# Antibody variants against a Parasphingorhabdus VOC family protein

Target, a VOC family protein from Parasphingorhabdus: MITGLHHVQLAMPEAGEEQAREFYSELLDIPERTKPATLQANGGCWFEKEQVRVHLGIERDFRPAKKAHPAFQASDFHNLMEKLKNAGYRIQSAEPVDHHSRFFVNDPFGNRIEFINAESEF

Starting Fv, numbered sequentially along each chain: VH: QVQLVQSGAEVKKPGASVKVSCKASGYKFTFRRINWVRQAPRQGLEWMGMIIPLFDEARYAQKFKDRVTMTRDTSTSTVYMELSSLRSEDTAVYYCARLFLSGDSDTSDYWGQGTLVTVSS VL: DIVMTQTPLSLSVTPGQPASISCRSSESLKEIAGLTFFYWYLHKPGQPPQLLIYLVSNRASGVPDRFSGSGSGTDFTLKISRVEAEDVGVYYCMQDEDFTPTFGGGTKVEIK

Folding the sequences together gives this model.
């Protein structure tokens, strides 16, 4: 039986690793994890903090999906939103889900990313 | 600790261009937008545009978009605002500013000291 | 661009008396995850503008509690419960909803 979500795989164009590090590691505070040696030739970056595992793989002819996206739970939610806005990311509003506020951001590659307040508004 | 230091005052003739520099220090330069705001004599504050150093992307107020260019140099942590086709009404103090958005523990704005640009015949 | 309209254009206030400044936006400002990106500034001649209030109602660091902000949608208000000599200057509202901040026209506050 499925027991949980192990990681999310996202894609980026060639040579996207530094932009991925700036967004996922430096802004989102998800430290980079060194890929296993057997996978390093593929390029890309892995980011891991506790249960959060995000992989950015290189995809030739990359085009971001317009609807498909991961959703992250965030503590210190308003500060995270403003940190992203301060760095120049457009914050896209959305209606709350189950009394949790949320917003969307496109990562540097155009991947749609949802952030959900870990704390209930209700 | 955060500082924005602007280039000195300039006197220009109508039709010329001016380029004002703003050197940032004390924070990660690419993590904050820099705005340009001016104030003409006996006028209010007027936002001209901003640059997003992370993306090397600028956005301009509609009034200025045909005459203004904003750029950055990440190696020197410096932003530039160039205003062309100067008119007498462009005489103003020009500020660069890192405007507060509550994503930081510090609740303060940081403004440059201002650069007086005088446009006269 | 969102136009911010302030009233009154000027105030002449007896020291110790209250003051109220209104700001109206040309469009309803969005509430994004409970936040409205609306701000108040004080600009004294010869100094850079000073942030007073951020996100409608929060006082910036070092701002006395005689300053308060309120509002939503298109209508926002700055109140000074007791005006002091150091409060003289031009007050500006500002919105930064969508990377195109715009300032109000300013309200000059003077002491009678």
């Amino acid at each position: 039986m499925i027991t949980g979500l192990h990681h999310v795989q996202l894609a980026m164009p060639e040579a996207g690793e530094e932009q991925a590090r700036e967004f996922y590691s430096e802004l989102l505070d998800i430290p980079e994890r060194t890929k296993p040696a057997t996978l390093q030739a593929n390029g890309g970056c892995w980011f891991e903090k506790e249960q959060v595992r995000v992989h950015l793989g290189i995809e030739r002819d990359f085009r971001p999906a317009k609807k498909a996206h991961p959703a992250f739970q965030a503590s210190d939610f308003h500060n995270l939103m403003e940190k992203l806005k301060n760095a120049g990311y457009r914050i896209q509003s959305a209606e709350p889900v189950d009394h949790h506020s949320r917003f969307f951001v496109n990562d540097p590659f155009g991947n749609r990313i949802e952030f959900i307040n870990a704390e209930s508004e209700f | 600790q955060v500082q924005l230091v602007q280039s000195g005052a300039e006197v220009k003739k109508p039709g010329a261009s001016v380029k004002v520099s703003c050197k940032a220090s004390g924070y990660k330069f690419t993590f904050r937008r820099i705005n340009w705001v001016r104030q003409a004599p006996r006028q209010g504050l007027e936002w001209m545009g901003m640059i997003i150093p992370l993306f090397d992307e600028a956005r301009y107020a509609q009034k200025f978009k045909d005459r203004v260019t904003m750029t950055r140099d990440t190696s020197t942590s410096t932003v530039y605002m160039e205003l062309s086709s100067l008119r007498s009404e462009d005489t103003a103090v020009y500020y660069c500013a890192r405007l507060f958005l509550s994503g930081d523990s510090d609740t303060s704005d940081y403004w440059g000291q201002g650069t007086l640009v005088t446009v006269s015949s | 661009d969102i136009v911010m309209t302030q009233t009154p254009l000027s105030l002449s206030v007896t020291p110790g008396q209250p003051a109220s400044i209104s700001c109206r936006s040309s469009e309803s400002l969005k509430e994004i995850a409970g936040l409205t990106f609306f701000y108040w500034y004080l600009h004294k001649p010869g100094q850079p503008p000073q942030l007073l209030i951020y996100l409608v109602s929060n006082r910036a660091s070092g701002v006395p509690d005689r300053f308060s902000g309120s509002g939503s949608g298109t209508d926002f208000t700055l109140k000074i419960s007791r005006v002091e000599a150091e409060d003289v200057g031009v007050y500006y509202c500002m919105q930064d909803e969508d990377f195109t901040p715009t300032f109000g026209g300013g309200t000059k506050v003077e002491i009678k």

All structures and effects below are computed predictions, with no experimental confirmation.

## Heavy-chain p.Gly103Ser

Under p.Gly103Ser, predicted binding to the target is better. Gly103 in CDR-H3 hydrogen-bonds through its backbone to target Glu82, whereas the serine only grazes target Asn79 on the same helix. Elsewhere, heavy-chain Phe31 picks up packing against target Glu22. The local contacts don't explain the gain, though replacing a flexible glycine may steady the loop. This variant becomes the incumbent, the design that later mutations build on and are compared with.

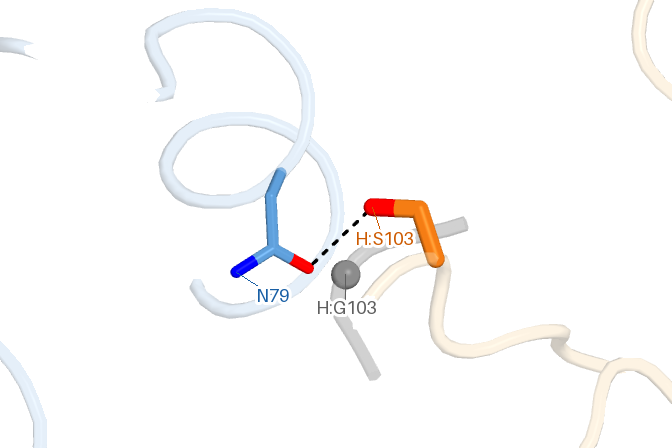
Heavy-chain p.Gly103Ser, with the old binder laid onto the new pose, the old residue in gray, the new in orange and target Asn79 in blue. Only one of the repeated predictions is pictured each time, with dashes for its possible hydrogen bonds; only those that persist from model to model count as bonds in the text.

## Light-chain p.Ala33His

What p.Ala33His does to predicted binding is reduce it sharply. Ala33 in CDR-L1 rests against target Phe77 and Met81, and its backbone hydrogen-bonds to target His78. The histidine variant cannot be placed reliably, so its contacts are unknown. A polar ring may be a poor match for this hydrophobic patch. Alanine stays.

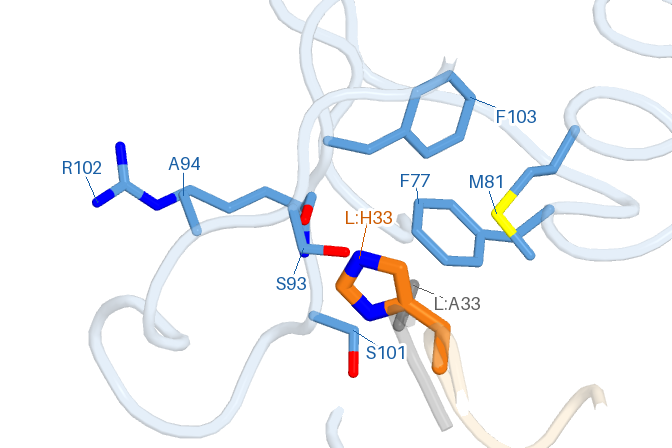
Light-chain p.Ala33His, with target Phe77, Met81, Ser93 and Phe103.

## Heavy-chain p.Phe100Tyr

The flag on p.Phe100Tyr is a possible no-op for predicted affinity. Phe100 in CDR-H3 only skims target Glu82 and Asn86, while tyrosine packs against target Lys85 and Asn86. Heavy-chain Arg33 gains a hydrogen bond to the backbone of target Lys85 and contact with target Gly88, which heavy-chain Phe55 loses. These shifts may roughly cancel, and the incumbent keeps phenylalanine.

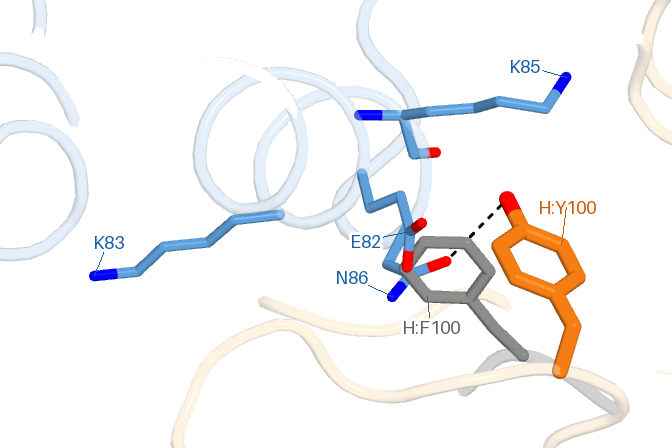
Heavy-chain p.Phe100Tyr, with target Glu82, Lys83, Lys85 and Asn86.

## Heavy-chain p.Leu54Tyr

The p.Leu54Tyr mutation is worth a look, because it impairs modelled binding. Leu54 in CDR-H2 leans on target Tyr89. The new tyrosine instead lies against target Glu22 and hydrogen-bonds to it. A bond that must compete with water probably doesn't repay the lost hydrophobic contact, and leucine is retained.

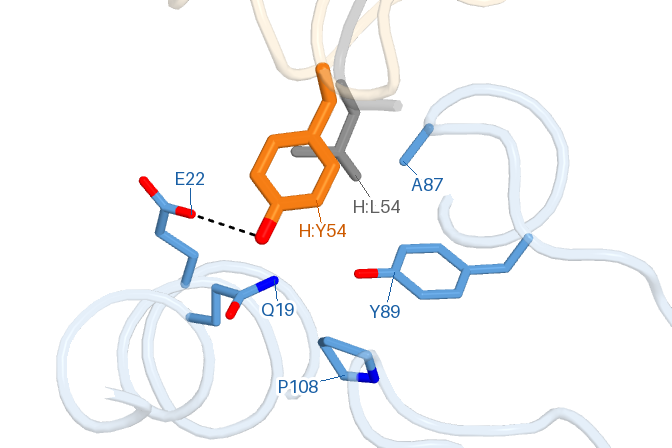
Heavy-chain p.Leu54Tyr, with target Gln19, Glu22, Ala87 and Tyr89.

## Light-chain p.Ala33Ser

In the prediction, p.Ala33Ser renders the antibody a weaker binder. Serine preserves alanine's contacts with target Phe77, His78 and Met81, and adds a hydrogen bond to the backbone of target Arg102. Contacts alone therefore don't account for the loss. One possibility is the cost of stripping water from a hydroxyl beside nonpolar side chains. The incumbent stands.

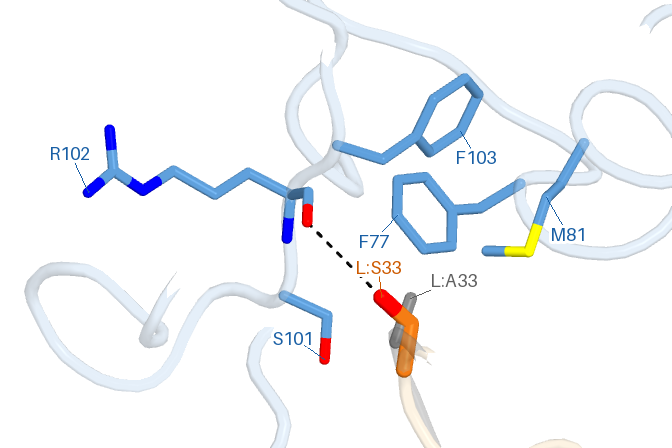
Light-chain p.Ala33Ser, with target Phe77, Met81 and Arg102.

## Light-chain p.Ala33Asn

Under p.Ala33Asn, computed binding is far worse. As with histidine, there is no trustworthy bound arrangement to compare with alanine's fit against target Phe77 and Met81. An amide needs hydrogen-bond partners, so the result is consistent with a patch that disfavors polar groups. The mutation is dropped.

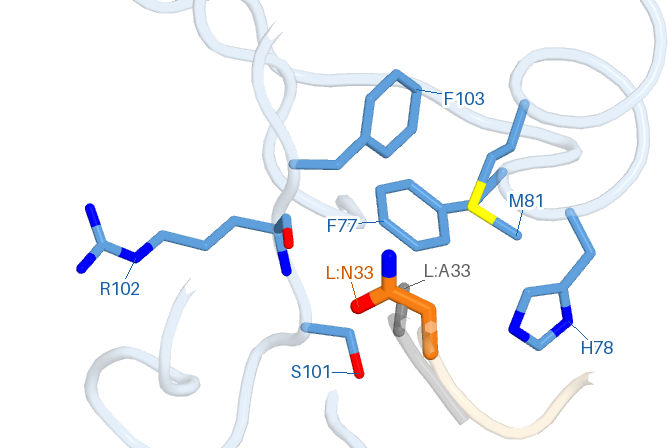
Light-chain p.Ala33Asn, with target Phe77, His78, Met81 and Phe103.

## Heavy-chain p.Thr30Lys

What p.Thr30Lys does to predicted binding, relative to the incumbent, is improve it greatly. Thr30 in CDR-H1 hardly reaches target Ala87, whereas lysine forms a salt bridge with target Glu22. Heavy-chain Lys28 already pairs with target Glu26, so the long, positive side chain likely completes a charge match with this acidic helix face. The new incumbent carries both heavy-chain Lys30 and Ser103.

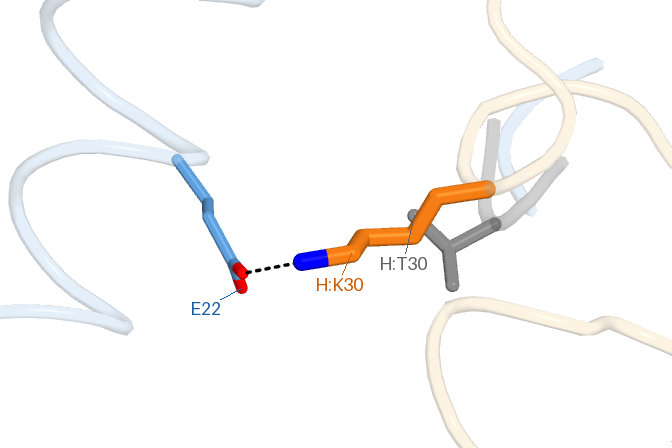
Heavy-chain p.Thr30Lys, with target Glu22.

## Heavy-chain p.Phe31Ile/p.Phe55Lys

The flag on p.Phe31Ile/p.Phe55Lys is a possible large loss of predicted affinity. Phe31 in CDR-H1 spans target Glu22, Glu26 and Leu27, and isoleucine falls short of Glu22. In CDR-H2, lysine trades Phe55's packing on target Gly88 and Tyr89 for a hydrogen bond to the Gly88 backbone. Light-chain Ala33 also loses its hold on target His78 and Met81, despite new contacts nearby. Lost aromatic surface is a plausible cause, but this pair can't apportion blame. Neither mutation is kept.

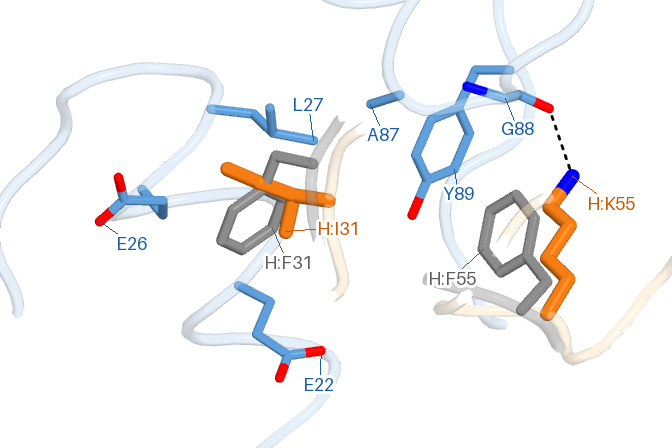
Heavy-chain p.Phe31Ile/p.Phe55Lys, with target Glu22, Glu26, Leu27, Gly88 and Tyr89.

## Heavy-chain p.Phe55Gln

On its own, p.Phe55Gln deserves a look, because it weakens predicted binding. Glutamine still touches target Gly88 and hydrogen-bonds to its backbone, but gives up target Tyr89. The salt bridge to target Glu26 also passes from heavy-chain Lys28 to Lys30. As at heavy-chain position 54, hydrophobic contact with Tyr89 seems more valuable than an added polar bond. Phenylalanine stays.

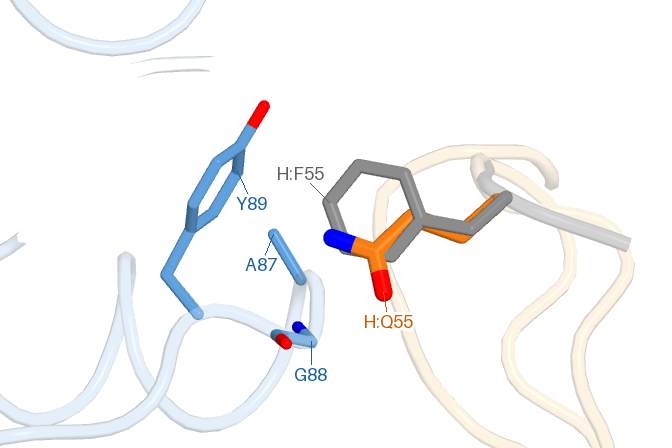
Heavy-chain p.Phe55Gln, with target Ala87, Gly88 and Tyr89.

## Heavy-chain p.Phe31Val

As modelled, p.Phe31Val renders the antibody much less potent at binding the target. Valine keeps contact with target Glu26 but loses Glu22 and Leu27. Since valine is also hydrophobic, the phenyl ring's reach and broad face probably matter here. That fits the earlier pair containing isoleucine, and the incumbent is unchanged.

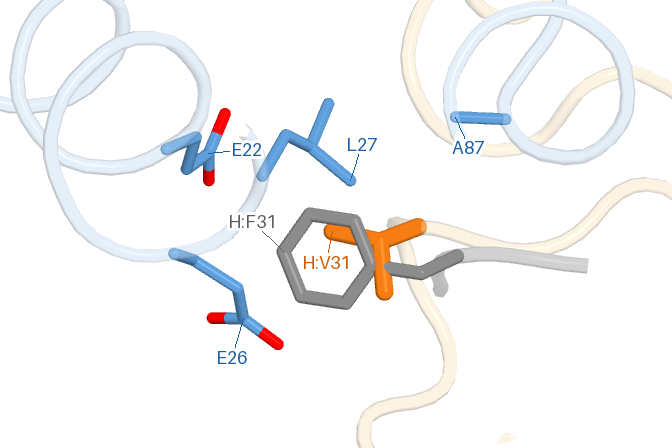
Heavy-chain p.Phe31Val, with target Glu22, Glu26, Leu27 and Ala87.

## Light-chain p.Ala33Phe

Under p.Ala33Phe, binding is expected to be worse. The ring retains alanine's contacts and adds packing against target His78, Ser101 and Phe103. Across the interface, hydrogen bonding from heavy-chain Arg32 and Arg33 to target Asn86 rearranges, so the extra bulk may shift how the antibody sits. Size can't be the whole story at this position, since the smaller histidine and asparagine fare worse still. Alanine remains.

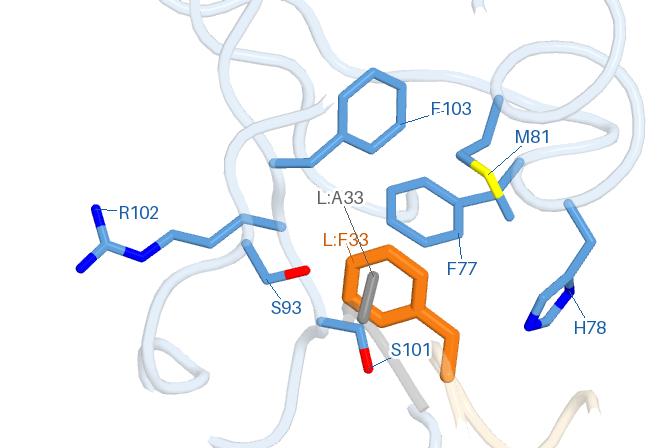
Light-chain p.Ala33Phe, with target Phe77, His78, Met81, Ser101 and Phe103.

## Light-chain p.Asp96Leu

The prediction flags p.Asp96Leu as a possible affinity loss. Asp96 in CDR-L3 holds target Lys85 through a salt bridge and a backbone hydrogen bond. Leucine makes neither and merely brushes the lysine, while CDR-H1 contacts reshuffle. The simplest reading is that the target's positive charge needs its acidic partner. Aspartate is kept.

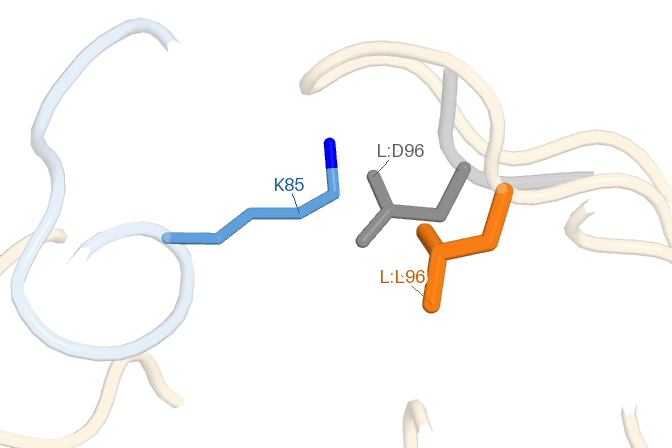
Light-chain p.Asp96Leu, with target Lys85.

## Heavy-chain p.Leu101Met/p.Thr107Gly

The p.Leu101Met/p.Thr107Gly pair is worth a look, because it improves predicted binding. In CDR-H3, Leu101 packs against target Glu82, and the longer, unbranched methionine extends that contact along the helix to Lys83 and Asn86. Position 107 has no consistent target contact before or after. Methionine offers the visible explanation, but glycine could alter the loop's shape, and neither is tested alone. Both enter the incumbent.

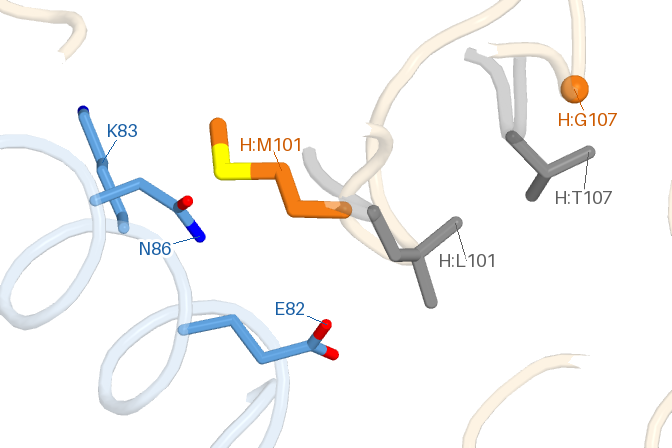
Heavy-chain p.Leu101Met/p.Thr107Gly, with target Glu82, Lys83 and Asn86.

## Heavy-chain p.Arg32Gly/light-chain p.Leu55Val

What p.Arg32Gly/p.Leu55Val does to computed binding is reduce it. Before and after, heavy-chain position 32 in CDR-H1 only grazes target Asn86, as light-chain position 55 in CDR-L2 does target Glu82, so direct contacts explain little. Elsewhere, CDR-H1 gains contacts, while heavy-chain Leu54, Met101 and Ser103 lose packing on target Glu22, Lys83 and Asn79, respectively. Either original side chain may help support the loops, and both stay.

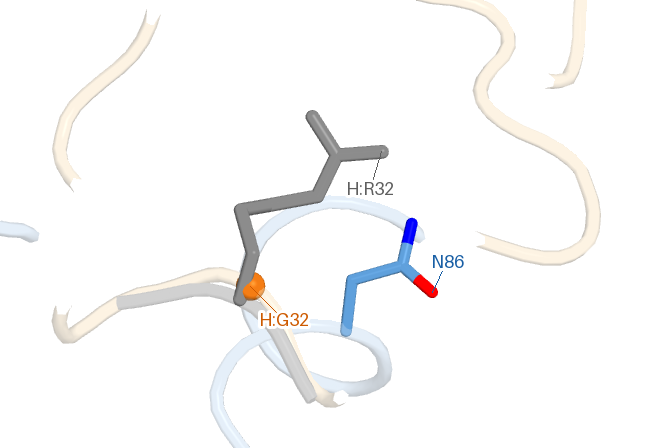
Heavy-chain p.Arg32Gly, with target Asn86.

## Light-chain p.Ala33Ile/p.Asp98Trp

Together, p.Ala33Ile/p.Asp98Trp render the antibody a weaker predicted binder. Isoleucine adds packing against target His78 and Phe103. In CDR-L3, tryptophan replaces Asp98's salt bridge to target Arg90 with packing on Arg90 and Ile91. The lost charge pair, the bulk at position 33 or both could be responsible, and heavy-chain contacts shift too. The incumbent holds.

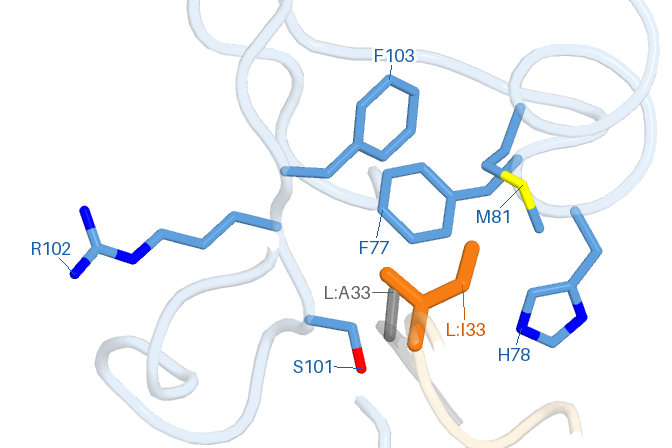
Light-chain p.Ala33Ile, with target Phe77, His78, Met81 and Phe103.

## Heavy-chain p.Lys30Asn/p.Ser102Tyr

Under p.Lys30Asn/p.Ser102Tyr, predicted binding is far worse. In the incumbent, Lys30 bridges to target Glu18 and Glu22, and the short, neutral asparagine scarcely reaches the target. In CDR-H3, tyrosine exchanges Ser102's hydrogen bonds to target Glu82 for packing on Asn79 and Glu82. The earlier gain from lysine suggests that its removal matters, though the tyrosine's share is unknown. Neither mutation is carried forward.

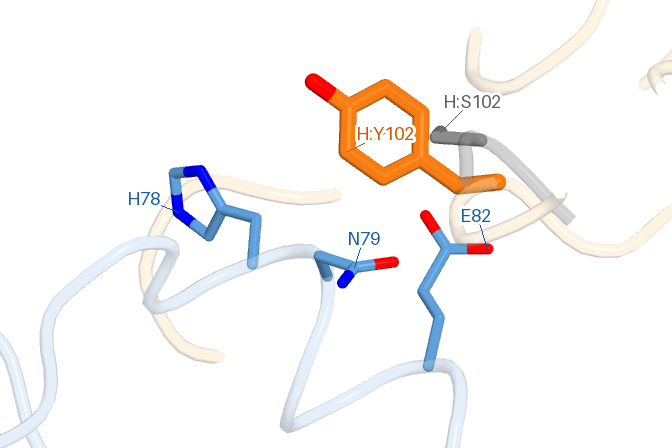
Heavy-chain p.Ser102Tyr, with target His78, Asn79 and Glu82.

## The resulting design and what the target favors

The best design overall is heavy-chain p.Thr30Lys/p.Leu101Met/p.Gly103Ser/p.Thr107Gly with the starting light chain. It is predicted to bind far better than the start, through a confidently modelled interface.

Its sequence: VH: QVQLVQSGAEVKKPGASVKVSCKASGYKFKFRRINWVRQAPRQGLEWMGMIIPLFDEARYAQKFKDRVTMTRDTSTSTVYMELSSLRSEDTAVYYCARLFMSSDSDGSDYWGQGTLVTVSS VL: DIVMTQTPLSLSVTPGQPASISCRSSESLKEIAGLTFFYWYLHKPGQPPQLLIYLVSNRASGVPDRFSGSGSGTDFTLKISRVEAEDVGVYYCMQDEDFTPTFGGGTKVEIK

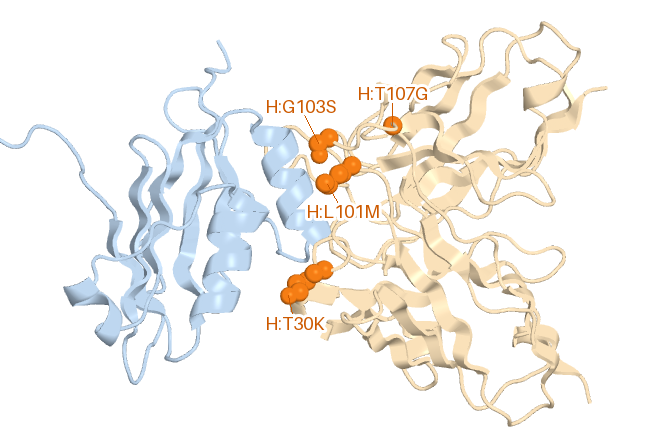
The whole final complex, with the target in pale blue, the binder in pale orange and the side chains that differ from the start as orange spheres.

The predictions favor matched charges. Heavy-chain Lys30, the clearest single gain, faces target Glu18 and Glu22, with heavy-chain Lys28 beside it on target Glu26. Light-chain Asp96 and Asp98 answer target Lys85 and Arg90, although only Asp96 is tested alone.

They also favor hydrophobic side chains of a particular shape: a broad aromatic at heavy-chain 31 over target Glu22, Glu26 and Leu27, heavy-chain Leu54 and Phe55 against target Tyr89, and a small, nonpolar alanine at light-chain 33 beside target Phe77 and Met81. Along the target helix from Asn79 to Asn86, the preferred CDR-H3 combines flexible Met101 with small, polar Ser102 and Ser103, though the evidence for 101 and 102 comes from paired mutations.

The computed results argue against removing salt bridges, shrinking heavy-chain Phe31, trading contact with target Tyr89 for hydrogen bonds, and putting polar or bulky residues at light-chain 33, even when they appear to add contacts.